# Tuning a minibinder against a 4VR domain protein

The starting design is a 73-residue minibinder with four helices, and the modelling cannot place it on its target with any confidence. That target is a 4-vinyl reductase (4VR) domain-containing protein from Chloroflexota, and the sequence used may cover just one domain.

Target sequence: MMTESEPCNCSVQMAQIVLEGAREVLNSAEMATLFESAGVRLPDTTSPTTADGNDIKLLAAALEMRYGALGSRGAAVRIGRASFQGVMQVFGSEDGFEAEEHRLLPVRKRARAGLEKLAAIFECACGIHMAVTTEPEAWLWTLADCETCHDPRVETTVSHFLLGLLREYLAWSSGGKVFQVEETACHADGDPNCVIRIQRLPLD

Starting binder: MNLRRLIAALQDAFEENFHIEDPAERRAAIAEFLRERGVGFDAERLERYLRRVEASPGHRDRRIREIVEEEEG

Folding the sequences together gives this model.
Amino acid sequence: MMTESEPCNCSVQMAQIVLEGAREVLNSAEMATLFESAGVRLPDTTSPTTADGNDIKLLAAALEMRYGALGSRGAAVRIGRASFQGVMQVFGSEDGFEAEEHRLLPVRKRARAGLEKLAAIFECACGIHMAVTTEPEAWLWTLADCETCHDPRVETTVSHFLLGLLREYLAWSSGGKVFQVEETACHADGDPNCVIRIQRLPLD
Amino acid sequence: MNLRRLIAALQDAFEENFHIEDPAERRAAIAEFLRERGVGFDAERLERYLRRVEASPGHRDRRIREIVEEEEG
């Protein structure tokens, strides 16, 4: 009997996108050193079928081992920026980013609609509940624990990836405008959730 | 000067210089990063901000915002 749900392919695709972004930021030799020093095998990113969802968790651990808490955060942000192009290449068409109705929205509405699309993509890929809500002057992206899949280390690393990725997304969707994207809460600092705040008005 | 722009620039400067472990070298790199982007801080004030951020072990983005708002707002 055919199951009614399929595994979310986003986790394999997302892992590959993120690892390719990491290769761009760190190069292949540093990637090999990074994983070796963490005591784990370097994932093979040359084939779409060889990455898996654990590769993001392994990368997170390896970054922390290599760079410490401060350095690993910066690395994750840079990797998130580098990963944006891959995310759009894989998900841009099928998730409606290229649809005429989406492209013709005013900038602020298009940015908001795309945040919802991205939240669904990353929730599927990371197994972390994600919600985008609206305040008078900002959008809030919350990474909320679900009852069955809580790992503060992974949530923290994903939050840092999103800081970088969302800055690139917002520039891309607005035709080059710069938005303030700030982490206002994080598990690494003892908060119950990671929260990213995005001011709705671009910086001057 | 736009306060939000100052905050965002300083946050970016710390993130872009993640690889520099020595605090003095990192502060110099951050200062150069800001100068290249036309973000002006008085040298003494910038040094004070950077040292205050370094002394705060968590929530770097929030701490940067708090420091800038306190001193410039």
């Amino acid at each position: 009997m055919m199951t009614e749900s399929e595994p979310c392919n986003c986790s394999v695709q997302m892992a590959q996108i993120v690892l390719e972004g990491a290769r761009e930021v760190l190069n292949s030799a540093e990637m090999a050193t990074l994983f070796e020093s963490a005591g784990v095998r370097l994932p093979d990113t040359t084939s779409p079928t060889t990455a898996d969802g654990n590769d993001i968790k392994l990368l997170a651990a390896a970054l922390e081992m290599r760079y410490g808490a401060l350095g690993s955060r910066g690395a994750a942000v840079r990797i998130g920026r580098a990963s944006f192009q891959g995310v759009m290449q894989v998900f841009g068409s099928e998730d409606g980013f290229e649809a005429e109705e989406h492209r013709l929205l005013p900038v602020r509405k298009r940015a908001r609609a795309g945040l919802e699309k991205l939240a669904a993509i990353f929730e599927c890929a990371c197994g972390i509940h994600m919600a985008v809500t609206t305040e008078p002057e900002a959008w809030l992206w919350t990474l909320a624990d679900c009852e069955t899949c809580h790992d503060p280390r992974v949530e923290t690393t994903v939050s840092h990836f999103l800081l970088g990725l969302l800055r690139e997304y917002l520039a891309w969707s607005s035709g080059g405008k710069v938005f303030q994207v700030e982490e206002t809460a994080c598990h690494a600092d003892g908060d119950p959730n990671c929260v990213i705040r995005i001011q709705r008005l671009p910086l001057d | 000067m736009n306060l939000r722009r100052l905050i965002a620039a300083l946050q970016d400067a710390f993130e872009e210089n993640f690889h520099i472990e020595d605090p003095a070298e990192r502060r110099a790199a951050i200062a150069e990063f800001l100068r290249e982007r036309g973000v002006g801080f008085d040298a003494e004030r910038l040094e004070r901000y950077l040292r205050r951020v370094e002394a705060s072990p968590g929530h770097r983005d929030r701490r940067i915002r708090e420091i800038v708002e306190e001193e410039e707002g």

All structures and binding effects here are predicted rather than measured, and they could be wrong.

## 1. Q11Y, D12L and E16Y

Making Q11Y, D12L and E16Y together in the binder's first helix leaves predicted affinity about where it was. Three polar side chains, two of them acidic, give way to larger, more hydrophobic ones. Such residues help when they find a matching surface to bury, but this variant has no reliable placement either. The starting design remains the best design so far.

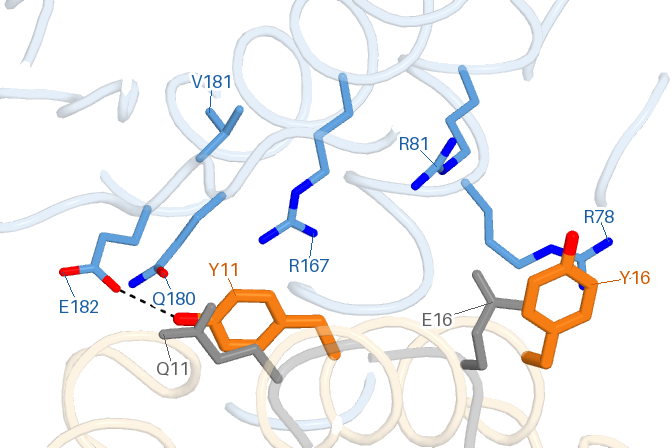
Q11Y and E16Y with target Arg78, Arg81, Arg167 and Gln180 to Glu182, showing old side chains in gray, new ones in orange and target residues in blue. These views use one predicted model apiece and draw its polar contacts as dashes; the text follows the consensus of the predictions, so the two can differ.

## 2. F18L

F18L, in the loop after the first helix, is predicted to impair binding. Leucine keeps the position hydrophobic but gives up the broad, flat face of the ring. That surface may matter, although neither design docks clearly enough to show how. The binder keeps Phe18.

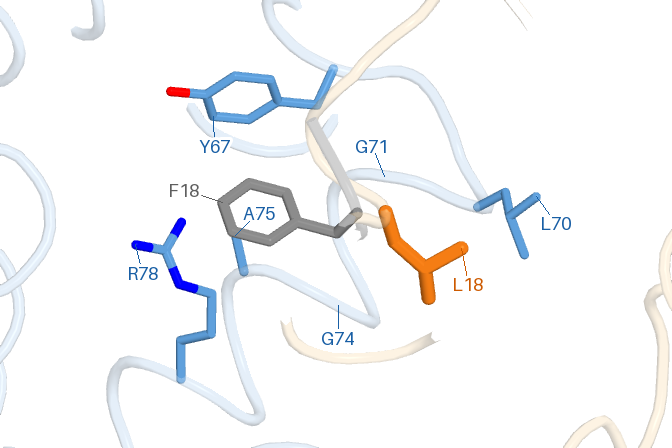
F18L with target Tyr67, Leu70, Gly71, Gly74, Ala75 and Arg78.

## 3. Q11L

With Q11L alone, computed binding is essentially unchanged. The binder's new Leu11, in the first helix, only grazes target Arg73. Trading an amide for a hydrophobic group probably achieves little when so little of it is buried, and the replacement is not kept.

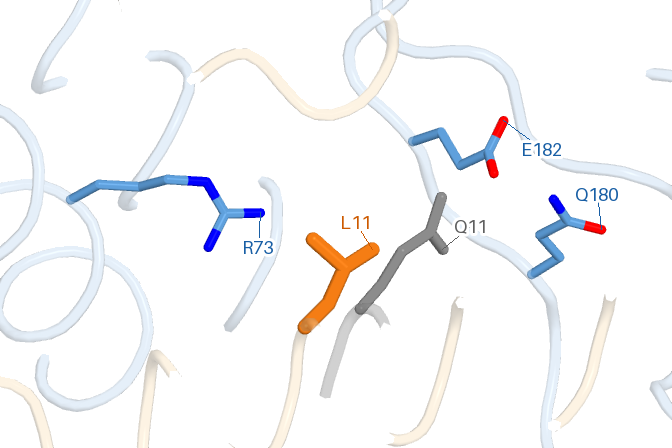
Q11L with target Arg73, Gln180 and Glu182.

## 4. E16A

Predicted affinity falls with E16A. Alanine suits the first helix well enough, but it removes a negative charge and most of the side chain. With docking uncertain before and after, the loss cannot be traced to a contact. The binder retains Glu16.

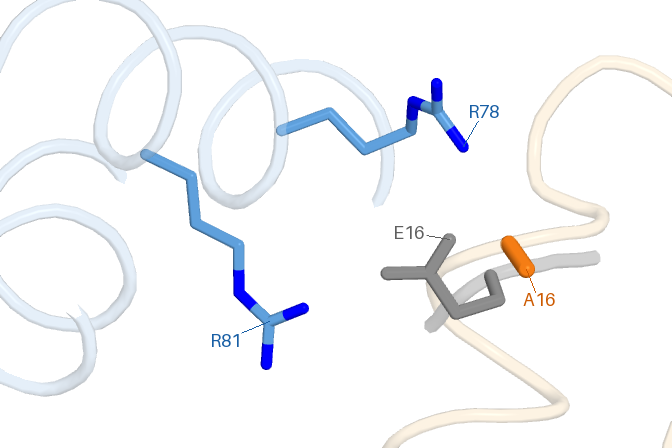
E16A with target Arg78 and Arg81.

## 5. Q11K, E16Q and F18Y

The combination of Q11K, E16Q and F18Y is predicted to destabilize the complex. It makes the first helix more positive and adds a hydroxyl to the ring in the following loop. No dependable binding mode emerges and the three effects cannot be separated, so the starting design stays.

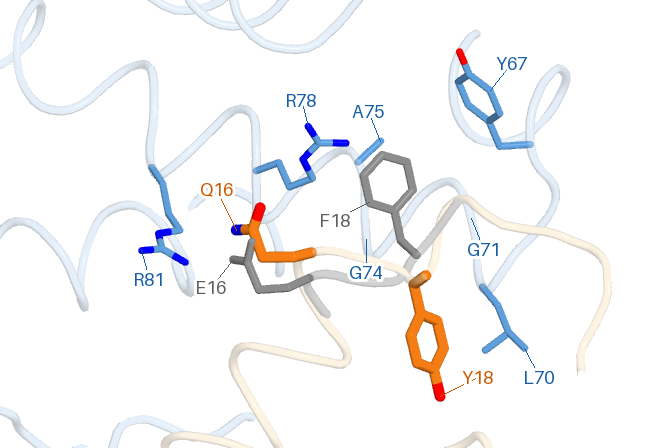
F18Y and E16Q with target Tyr67, Leu70, Gly71, Gly74, Ala75, Arg78 and Arg81.

## 6. A8I, E15K and H59Y

Computed binding goes down when A8I, E15K and H59Y are made together. The first helix gains a branched side chain and a charge reversal, while the loop before the fourth helix gains a larger ring. The binder's position remains unresolved, so contacts offer no explanation. None of the three is carried forward.

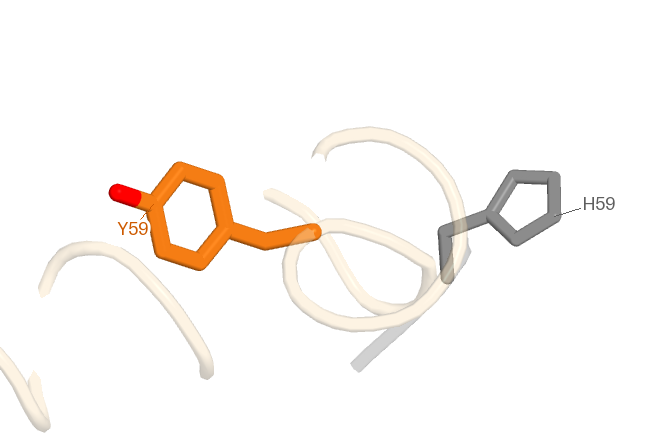
H59Y with the earlier binder overlaid on the variant's pose, and no target residue near enough to draw.

## 7. G58R

G58R, in the loop before the fourth helix, is predicted to improve binding greatly, and this variant becomes the best design so far. The binder now has a defined placement. Its Glu16 forms salt bridges with target Arg78 and Arg81, and its Phe18 lies against a helical patch that includes target Val25, Tyr67, Gly71 and Gly74.

The binder's Arg58 itself only brushes target Arg73, Glu183, Ala188 and Asp189, which hardly accounts for so large an effect. A positive charge may suit the acidic residues in that group, or losing glycine's flexibility may steady the loop.

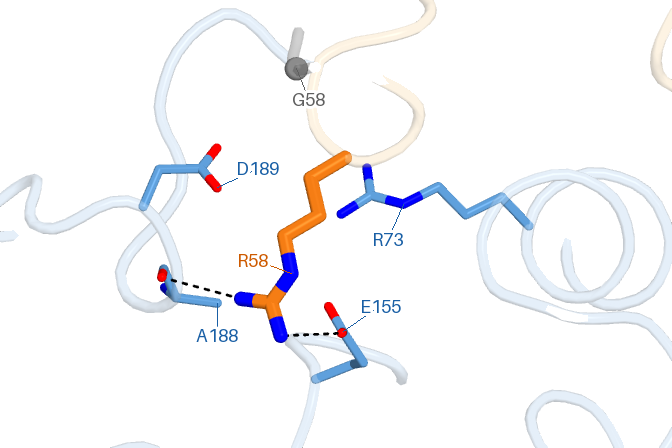
G58R with target Arg73, Glu155, Ala188 and Asp189.

## 8. E16P, E21Y and E54Q

Predicted affinity is far lower with E16P, E21Y and E54Q, and the defined placement is lost. Beforehand, binder Glu16 pairs with target Arg78 and Arg81, the loop residue Glu21 pairs with target Arg66, and Glu54 in the third helix just reaches target Leu70.

The variant removes all three carboxylates and puts a proline, which cannot donate a backbone hydrogen bond, into the first helix. Lost salt bridges and a disturbed helix are both plausible causes. The G58R design stands.

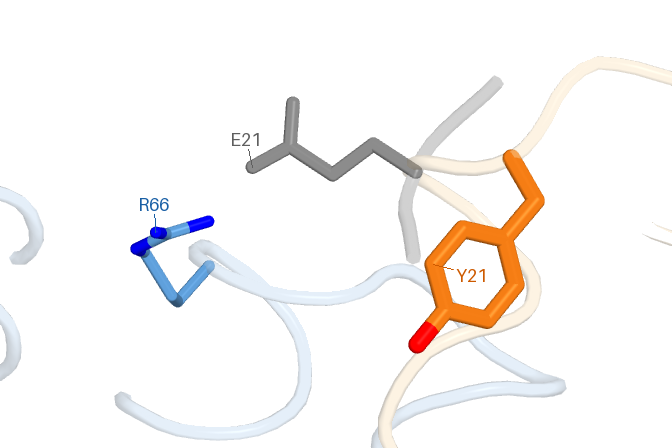
E21Y with target Arg66, the variant overlaid on the earlier design's pose.

## 9. R58E

Reversing the loop's charge with R58E sends computed binding sharply down. The light contacts of binder Arg58 give way to uncertain docking, as with the original glycine. Simply having a side chain here is therefore not enough. Target Glu183 and Asp189 would be expected to welcome arginine and repel glutamate, which suggests that charge matters. Arg58 stays.

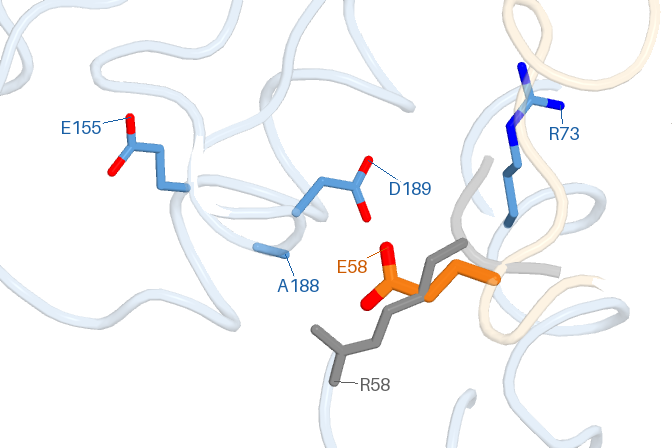
R58E with target Arg73, Glu155, Ala188 and Asp189.

## 10. R4H, Q11N and R60D

Together, R4H, Q11N and R60D are predicted to impair binding. In the first helix, binder Arg4 hydrogen-bonds to target Gln199 and the Leu201 backbone and rests against Leu203, whereas the shorter His4 engages target Gln180. Binder Asn11 skims target Arg73, where Gln11 skims Val181 and Glu182.

In the fourth helix, position 60 leaves target Leu70 for Glu183 and Cys186. The new aspartate gains a hydrogen bond to the Cys186 backbone but sits near target Asp189 and Asp191. That repulsion may contribute, as may the lost Arg4 contacts and binder Pro57 lifting off target Ala69 and Leu70. The variant is set aside.

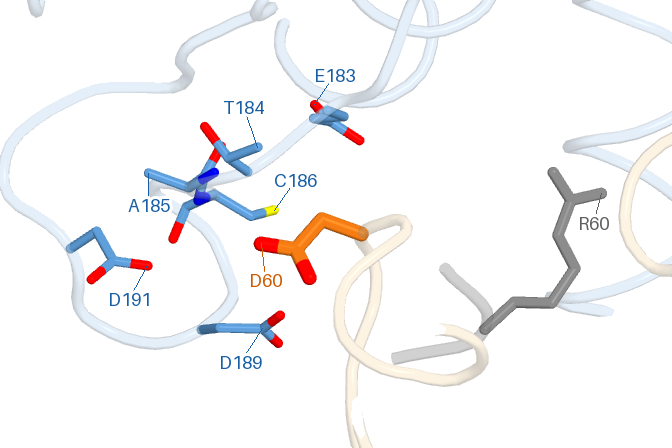
R60D with target Glu183 to Cys186, Asp189 and Asp191, the earlier binder overlaid on the variant's pose.

## 11. H19Y

Predicted affinity is lower with H19Y, in the loop after the first helix. Histidine and tyrosine both make only glancing contact with target Tyr67, so the larger ring gains no evident stacking. The contacts do not explain the decline, and the binder keeps His19.

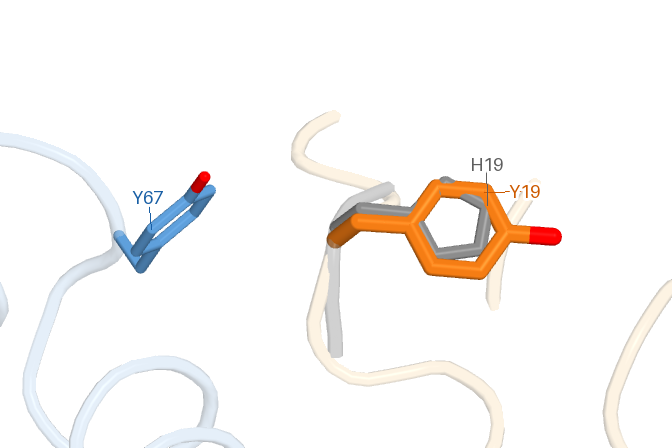
H19Y with target Tyr67.

## 12. R26Q

R26Q, in the second helix, is predicted to destabilize the complex severely. Binder Arg26 has only a fringe contact with target Leu70 and Gln26 has no lasting one, yet the whole binder shifts. Its Glu15 leaves target Gly74 and Arg167 for Arg73, and its Arg4 no longer rests on target Gln199.

The arginine may support the binder's own shape or charge balance, and so matter more than its direct contact suggests. It is retained.

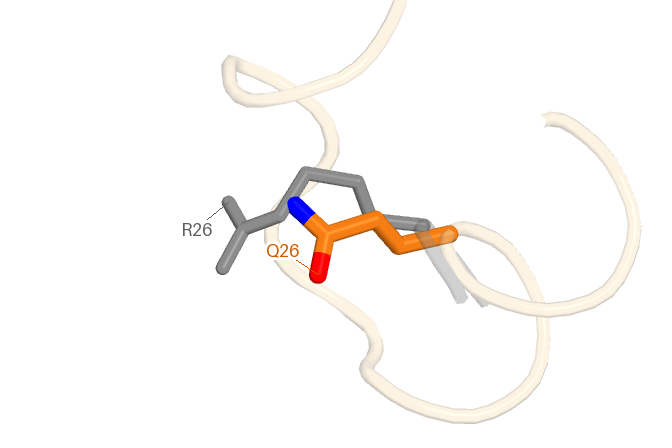
R26Q with the earlier binder overlaid on the variant's pose, and no target residue within drawing range.

## 13. E16Y, F18Y and P57N

Predicted affinity falls steeply with E16Y, F18Y and P57N, and the binder no longer docks convincingly. All three positions sit in the interface. Binder Glu16 pairs with target Arg78 and Arg81, and Pro57, in the loop before the fourth helix, covers target Ala69 and Leu70. Binder Phe18 nestles among target Val25, Leu26, Tyr67, Gly71, Gly74, Ala75 and Arg78.

The target's glycines leave room for a ring, but this largely nonpolar hollow may poorly accommodate a hydroxyl. Tyrosine at 16 cannot form salt bridges, and asparagine at 57 is more polar and flexible than proline. Any of these could contribute, and none is kept.

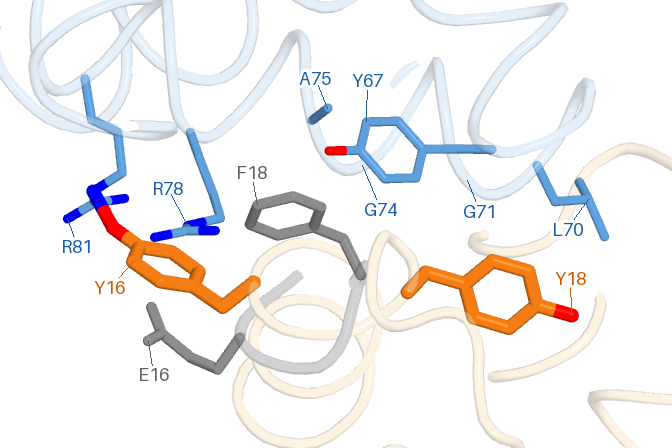
F18Y and E16Y with target Tyr67, Leu70, Gly71, Gly74, Ala75, Arg78 and Arg81.

## 14. R65K

Computed binding goes down with R65K in the fourth helix. Lysine keeps the salt bridge to target Glu182, but its neighbors rearrange. Binder Asp61 loses its hydrogen bond to the target's Glu183 backbone, and binder Arg62 switches from target Asp191 to Asp189. Farther off, binder Arg4 leaves target Gln199. Arginine's longer reach and planar head may hold this helix in better register, and Arg65 remains.

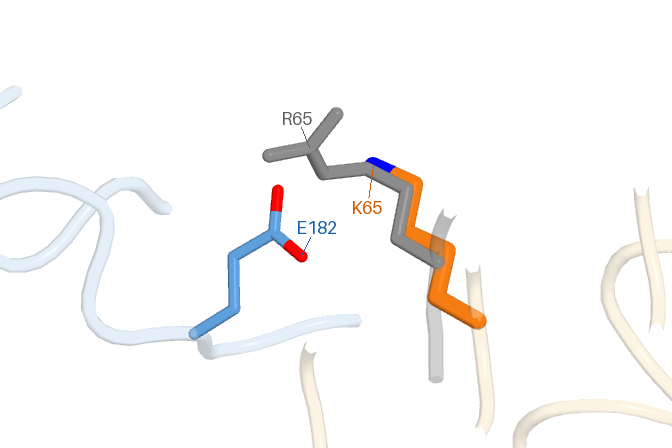
R65K with target Glu182.

## 15. E16A

E16A, now made on the G58R design, is predicted to impair binding greatly. Binder Glu16 lies along target Arg78 and pairs with both it and Arg81, while alanine scarcely reaches Arg78. Binder Asp61 also loses its hydrogen bond to the target's Glu183 backbone.

This single replacement agrees with variant 4 and gives good reason to think that these arginines want an acidic partner. Glu16 is kept.

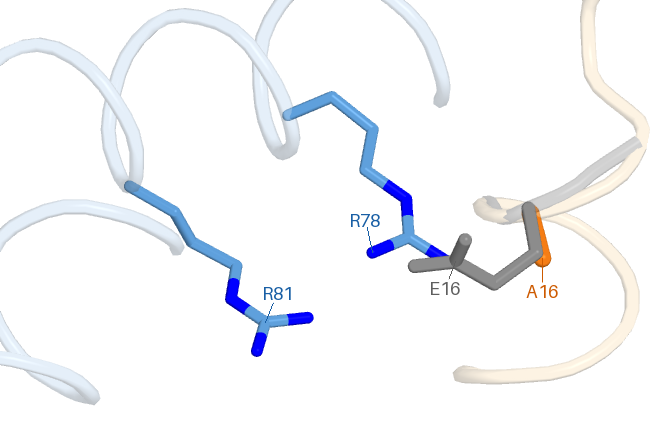
E16A with target Arg78 and Arg81.

## 16. E15D

Predicted affinity rises with E15D in the first helix, making this variant the best design so far. Binder Asp15 still sits against target Gly74 and Val77 but lacks the glutamate's salt bridge to target Arg167. The contacts alone therefore do not explain the gain. A shorter side chain may fit more easily against the target helix while keeping a negative charge in an arginine-rich area.

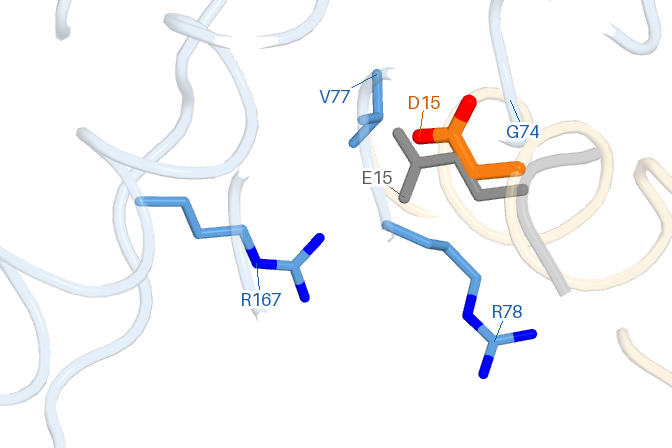
E15D with target Gly74, Val77, Arg78 and Arg167.

## 17. R5K, I7F and R60T

R5K, I7F and R60T together are predicted to stabilize the complex, and all three join the best design so far. In the first helix, binder Phe7 lies against target Gln180 and Glu182, where isoleucine only grazes Gln180. Binder Lys5 touches target Leu203 more lightly than arginine does. In the fourth helix, binder Thr60 gives up target Leu70 but stays against Arg73, without placing a positive charge beside it.

Binder Arg4 and Gln11 also gain hydrogen bonds to the target backbone at Pro202 and Val181, respectively, although Arg4 loses its bond to target Gln180. Fuller packing and relieved repulsion are both reasonable explanations, but no replacement can be credited alone.

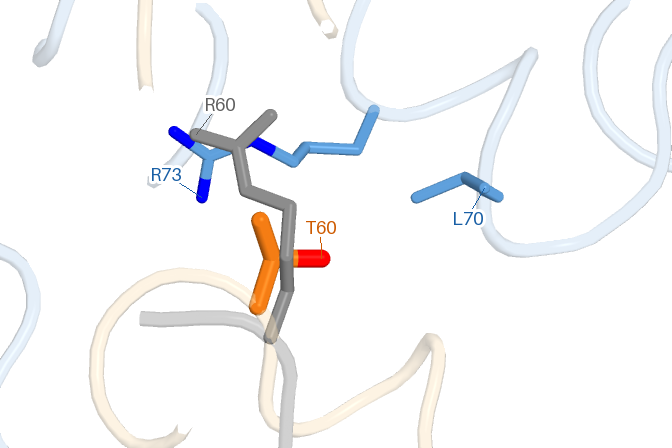
R60T with target Leu70 and Arg73.

## 18. K5R, F14Q and E72L

With K5R, F14Q and E72L, predicted affinity is much lower. The binder's restored Arg5 rests on target Leu203 and hydrogen-bonds to its backbone, while position 72, in the fourth helix, has no persistent contact as either residue. Binder Phe14, in the first helix, covers target Leu70, and glutamine does not.

Losing that hydrophobic contact is a plausible cause, though it is not tested alone. Binder Phe7 also leaves target Gln180, and binder Gln11 loses its bond to the target's Val181 backbone. The variant is not adopted.

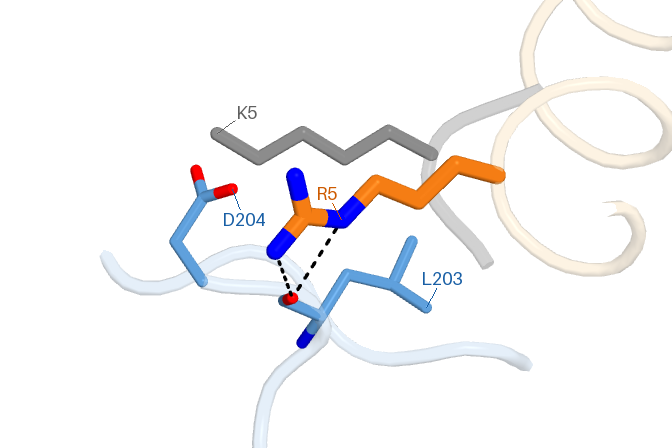
K5R with target Leu203 and Asp204.

## The resulting design

The best design overall is variant 17, carrying R5K, I7F, E15D, G58R and R60T. Its predicted affinity is far higher than that of the start, and its interface is modelled with confidence.

Final binder: MNLRKLFAALQDAFDENFHIEDPAERRAAIAEFLRERGVGFDAERLERYLRRVEASPRHTDRRIREIVEEEEG

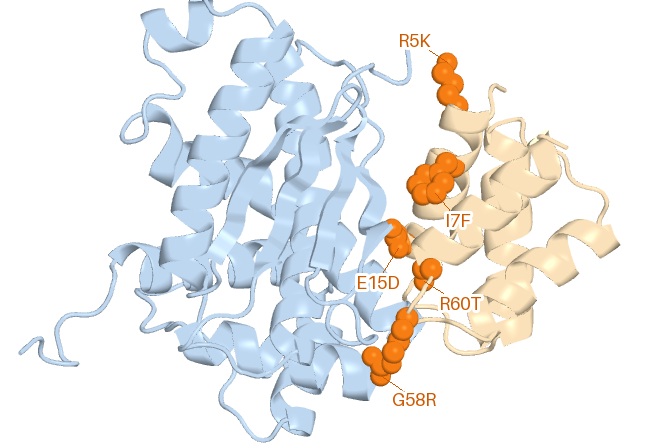
The whole final complex, with the target in pale blue, the binder in pale orange and the side chains that differ from the start as orange spheres.

## What this target wants from a binder

The predictions favor hydrophobic contact with the target's helices, bordered by matched charges. Binder Phe18 fills the hollow around target Gly71 and Gly74, while binder Phe14 and Pro57 cover target Leu70. Acidic side chains meet the surrounding target arginines: Glu16 pairs with Arg78 and Arg81, Asp12 with Arg167, Glu21 with Arg66, and Asp15 and Asp61 with Arg73. Of these, Glu16 and the short acid at 15 have support from single replacements.

The target's acidic residues favor arginine, with binder Arg62 meeting Asp191 and Arg65 meeting Glu182. Arginine at binder position 58 brings the largest predicted gain, although its partners vary between models, and in the final one it pairs with target Glu64. Along the target's strands and tail, binder Arg4 and Gln11 supply backbone hydrogen bonds and Phe7 adds packing. A small, neutral Thr60 fits beside target Arg73.

The predictions argue against removing the acid at binder position 16, putting one at 58, or shrinking Phe18. They also disfavor lysine at 65, tyrosine at 19 and glutamine at 26, even though little direct contact changes at those positions. More tentatively, since the evidence comes from combined replacements, they disfavor polar residues at 14 and 57 and an acid at 60.